The target is a CRISPR-associated Cse2 family protein from Alphaproteobacteria.

Target sequence: MNDRKPDPGIVARDWWRDLQTDRAAMANLRRCHDPTEALFLPATLRLWRALPLSRHQLERAGTLAVTLAHVRKDAHEDAPNRSIAQAIGPGSLDTKHQHEPRLSQARFRRLLLTDGQDEAALMTAMVRLVRMLRGTVNVPDLAVSIVWWTDRTRQRWAFDYFNAGSARPGAGATDTEDTSPALVAGDAP

Starting binder sequence: SYSPYGYTEEEYQKNLSKFGPDAKDTEEEEKKQKKLLRKLIAQAKKNGDYELAKEYLELYKER

Every structure and every effect on binding described here is computed rather than measured.

## Candidate 1: R63->Y

The replacement R63->Y, at the binder's C-terminus, leaves predicted affinity about the same. The arginine lies against target R55, bringing two positive charges together. Tyrosine keeps the contact without the charge, and binder Y12 gains a hydrogen bond to the backbone of target P6. The repulsion apparently costs little, and the starting design is kept.

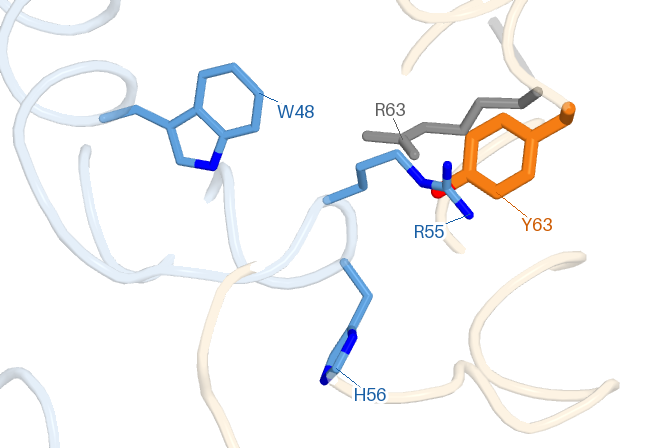
R63->Y, with the old side chain in gray, the new one in orange, and target W48, R55 and H56 in blue. Each close-up shows one of several predicted models, with close polar atoms joined by dashes; only those that persist from model to model count as bonds in the text.

## Candidate 2: E62->Q

In binder helix 3, E62->Q is expected to have little effect on affinity. Glutamate only grazes target R55, whereas glutamine hydrogen-bonds to it through its own backbone. Binder R63 meanwhile loses its contact with that arginine, so the changes may cancel. E62 stays.

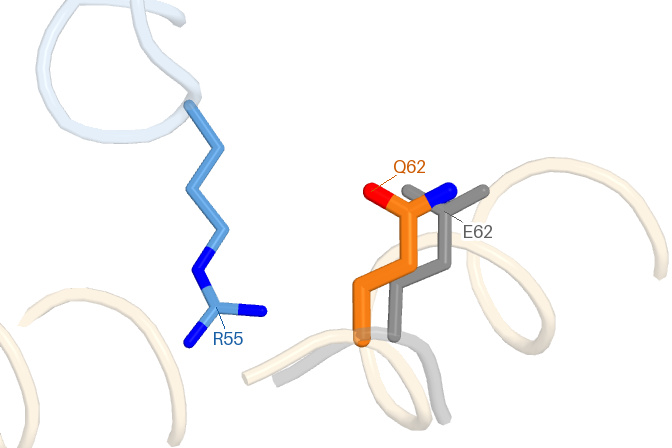
E62->Q beside target R55.

## Candidate 3: E29->K

With E29->K in binder helix 2, predicted affinity holds steady. A marginal contact with target H56 becomes packing and a hydrogen bond from the binder's backbone. Binder Y12, E30 and L59 also gain contacts. These additions do not explain the flat result, and the lysine is not adopted.

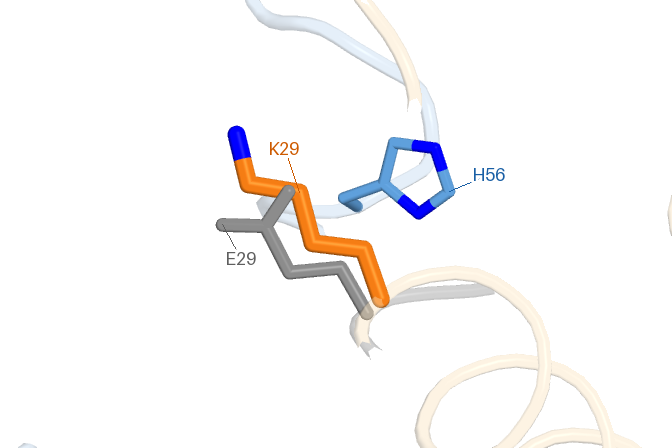
E29->K beside target H56.

## Candidate 4: A44->L

The replacement A44->L, in binder helix 2, increases predicted affinity. Alanine makes no lasting contact with the target, but the longer leucine reaches the ring of target F40. Binder L52 also gains contact with target L41, and binder Y12 hydrogen-bonds to the backbone of target K5 and P6. Fuller burial of the hydrophobic patch around F40 is a likely reason for the gain. This becomes the best design so far, and L44 is carried forward.

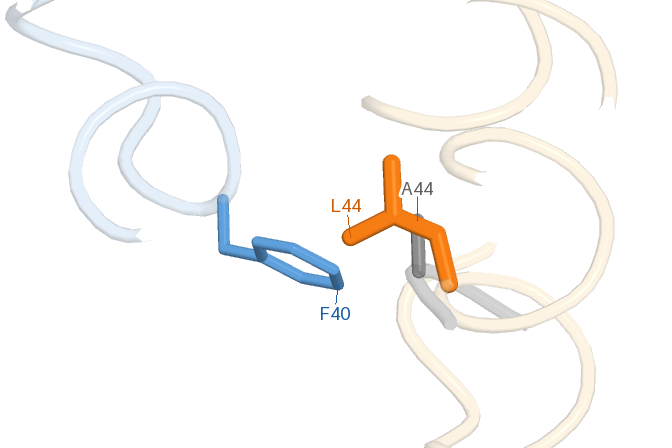
A44->L beside target F40.

## Candidate 5: E55->R

Reversing a charge in binder helix 3 with E55->R leaves predicted affinity level with that of the best design so far. Glutamate rests against target L45 and forms a salt bridge with target R49. Arginine keeps only the packing, which suggests that the salt bridge contributes little. E55 is retained.

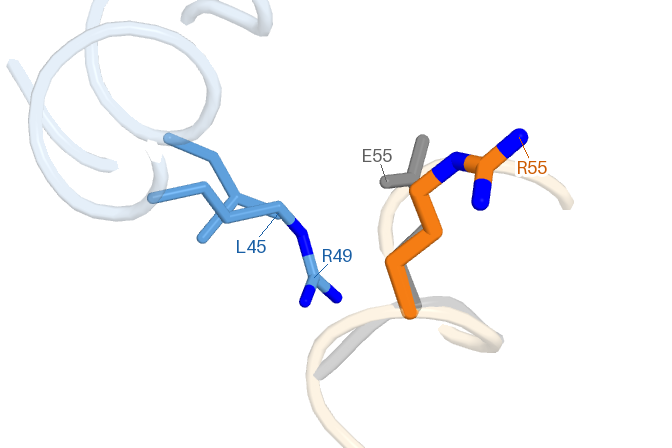
E55->R with target L45 and R49.

## Candidate 6: Y56->Q

In binder helix 3, Y56->Q is expected to reduce affinity sharply. Tyrosine sits among target L39, L45 and L58 and hydrogen-bonds to the backbone of L39. With glutamine, the binder cannot be placed reliably, so its new contacts are unknown. A smaller polar side chain is probably a poor substitute for a ring among leucines. Y56 stays.

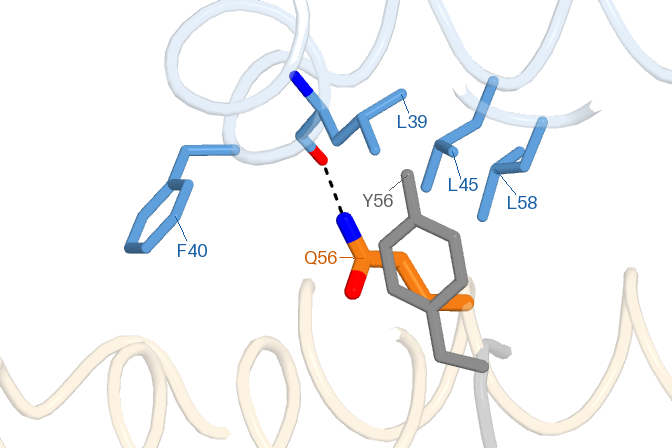
Y56->Q with target L39, F40, L45 and L58.

## Candidate 7: L44->F

With L44->F in binder helix 2, predicted affinity decreases greatly. Phenylalanine still touches target F40, but binder L52 loses its contacts with target F40 and L41. The bulkier, more rigid ring may crowd out this neighbor. Leucine is kept, apparently being long enough to reach where alanine cannot, yet small enough to share the patch.

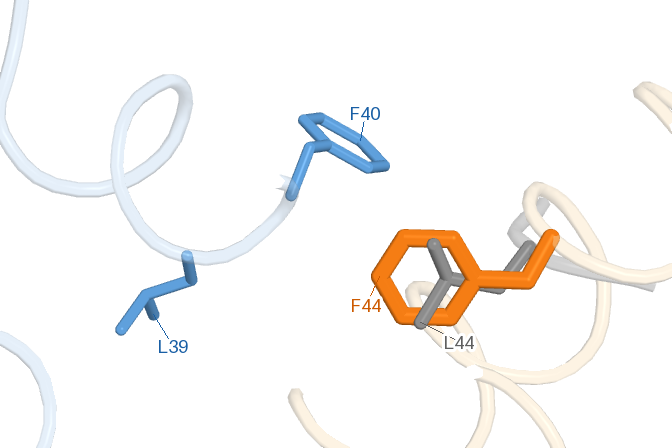
L44->F with target L39 and F40.

## Candidate 8: Q13->L

The replacement Q13->L, in binder helix 1, makes no appreciable difference to predicted affinity. Glutamine brushes target R4, while leucine lies against target K5. Binder E9 gains a salt bridge to K5, and binder Y12 trades its hydrogen bond to the K5 backbone for packing against target P6. These arrangements seem roughly equivalent, and Q13 remains.

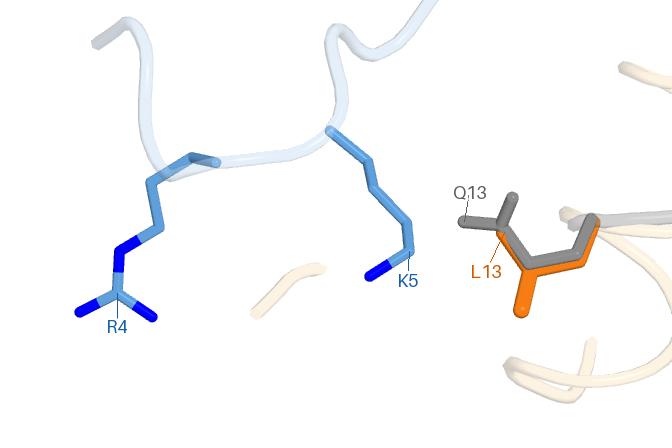
Q13->L with target R4 and K5.

## Candidate 9: E55->K

In binder helix 3, E55->K leaves predicted affinity essentially unchanged. Like arginine, lysine preserves the contact with target L45 and gives up the salt bridge to target R49. Binder Y12 also loses its hydrogen bond to the target K5 backbone. All three side chains offer methylene groups for packing, which may matter more here than charge. E55 stays.

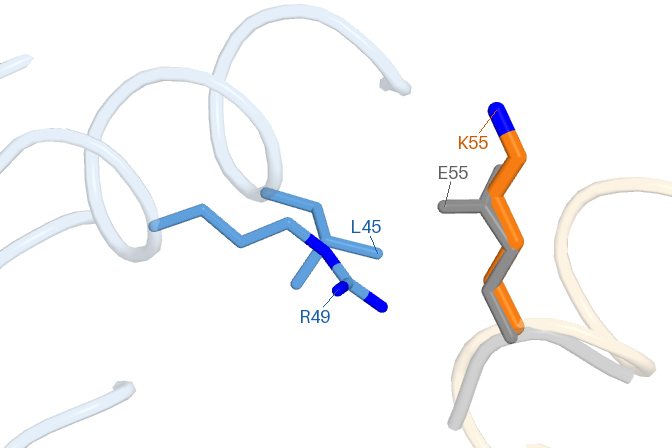
E55->K with target L45 and R49.

## Candidate 10: Y56->H

With Y56->H in binder helix 3, predicted affinity decreases steeply. Histidine keeps the hydrogen bond to the target L39 backbone and still meets target L45 and L58, but no longer packs against L39. New contacts from binder L59 and Y60 do not compensate. Together with the glutamine result, this suggests that the site needs tyrosine's large hydrophobic surface and that the hydrogen bond alone is insufficient. Y56 is retained.

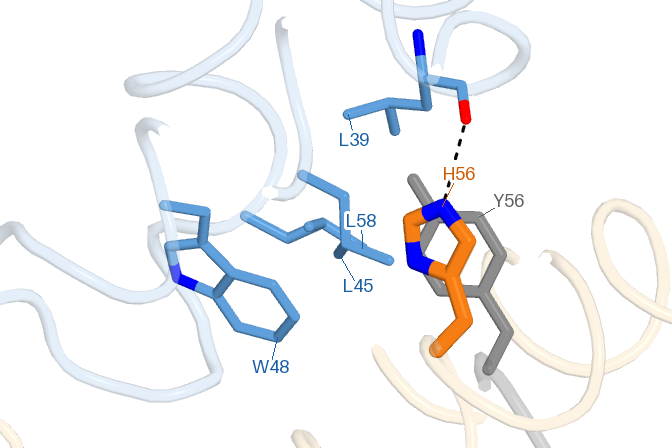
Y56->H with target L39, L45, W48 and L58.

## Candidate 11: L40->E

The replacement L40->E, in binder helix 2, is expected to reduce affinity greatly. Leucine lies against target L39 and F40, whereas the glutamate complex is too uncertain for contacts to be assigned. Burying a carboxylate against these nonpolar side chains would strip away its water without supplying a partner, a plausible cause of the loss. L40 stays.

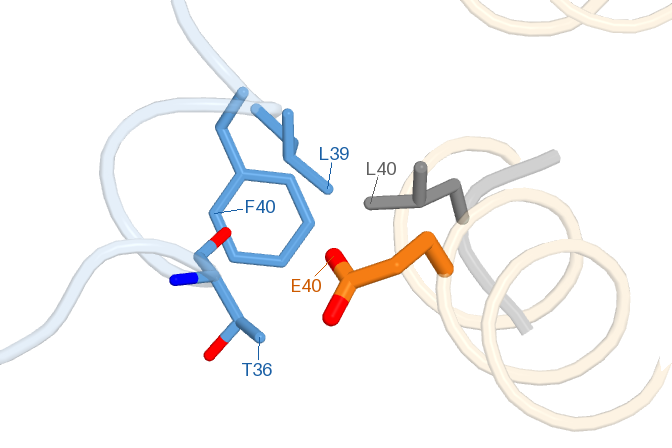
L40->E with target T36, L39 and F40.

## Candidate 12: E62->D

Shortening a side chain in binder helix 3 with E62->D scarcely alters predicted affinity. In the best design so far, E62 engages target R55 through a salt bridge and a hydrogen bond from its own backbone. Aspartate preserves both and adds packing, so the two acids appear interchangeable. E62 is kept.

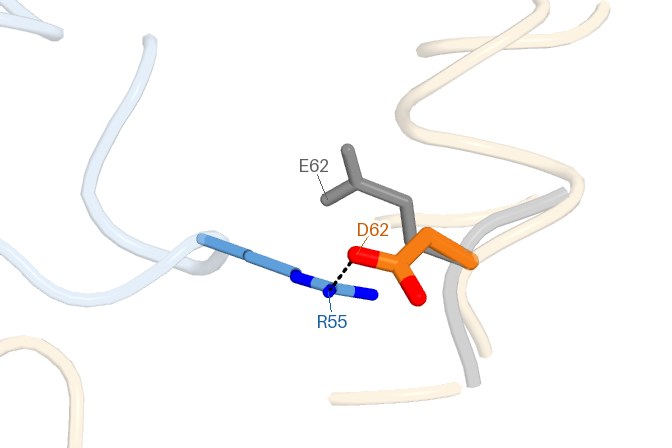
E62->D beside target R55.

## Candidate 13: D25->Y

In the loop between binder helices 1 and 2, D25->Y is expected to enhance affinity greatly. Aspartate hydrogen-bonds to target H56. Tyrosine bonds instead to target S54 and lies against both residues, while binder E30 gains a salt bridge with target R55. The ring probably helps by covering more of this target loop while still offering a polar group. This becomes the best design so far, carrying both Y25 and L44 forward.

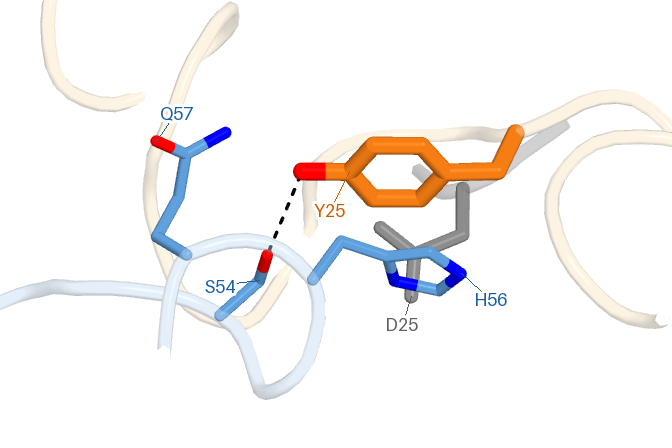
D25->Y with target S54, H56 and Q57.

## Candidate 14: Y2->F

With Y2->F near the binder's N-terminus, predicted affinity stays about the same. Tyrosine rests against target R4 and D7, whereas phenylalanine, lacking the hydroxyl, makes no persistent contact. These contacts between chain ends therefore seem dispensable. Y2 remains.

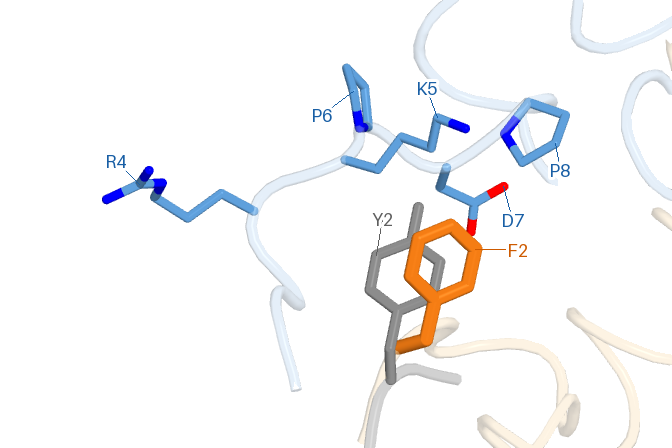
Y2->F with target R4, K5, P6, D7 and P8.

## Candidate 15: E9->I

The replacement E9->I, in binder helix 1, is expected to be neutral for affinity. A salt bridge with target R4 gives way to a glancing contact with target M1, and binder Y5 loses its hydrogen bond to target H76. Neither polar interaction appears essential, perhaps because water can satisfy the same groups. E9 is retained.

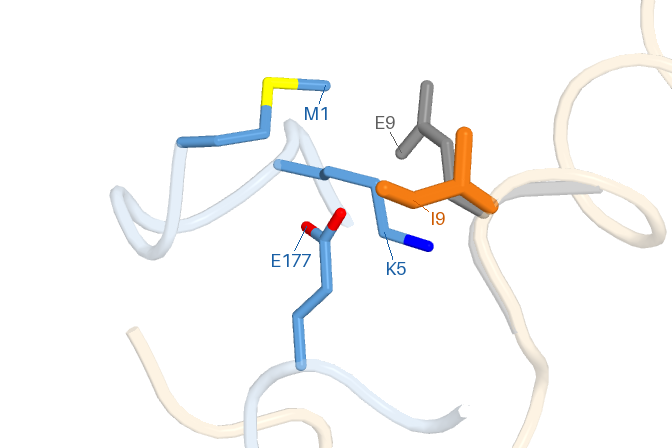
E9->I, with the old binder overlaid on the new pose, and target M1, K5 and E177.

## Candidate 16: Q43->L

In binder helix 2, Q43->L brings no clear change in predicted affinity. Both side chains lie against target F40, and with leucine, binder Y5 loses hydrogen bonds to target H76 and R156. Extra hydrophobicity may add little where contact already exists, or those losses may offset it. Q43 stays.

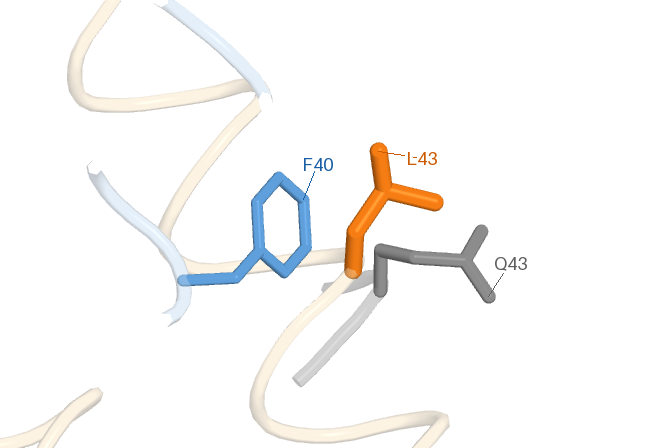
Q43->L beside target F40.

## What the predictions favor

The best design overall is candidate 13, which carries D25->Y/A44->L. Its predicted affinity is far higher than that of the starting design, and its interface is modelled with confidence.

Final binder sequence: SYSPYGYTEEEYQKNLSKFGPDAKYTEEEEKKQKKLLRKLIAQLKKNGDYELAKEYLELYKER

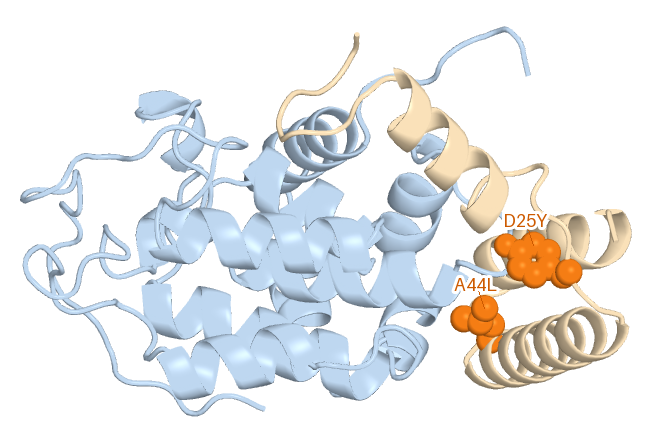
The final complex, with the target in pale blue, the binder in pale orange, and the side chains from D25->Y/A44->L as orange spheres.

The predictions favor closely fitted hydrophobic cover over target L39, F40, L41, L45 and L58. Among the side chains tried, this means leucine at binder positions 40 and 44, with room left for binder L52, and tyrosine at position 56 to combine broad packing with a hydrogen bond to the target backbone. They also favor tyrosine at binder position 25, where it meets target S54 and H56.

Binder positions 2, 9, 13, 29, 43, 55, 62 and 63 tolerate the replacements tried, and gaining or losing a salt bridge there has little effect on predicted affinity. The changes to avoid are a negative charge at binder position 40, a bulky ring at 44, and a smaller, more polar side chain at 56.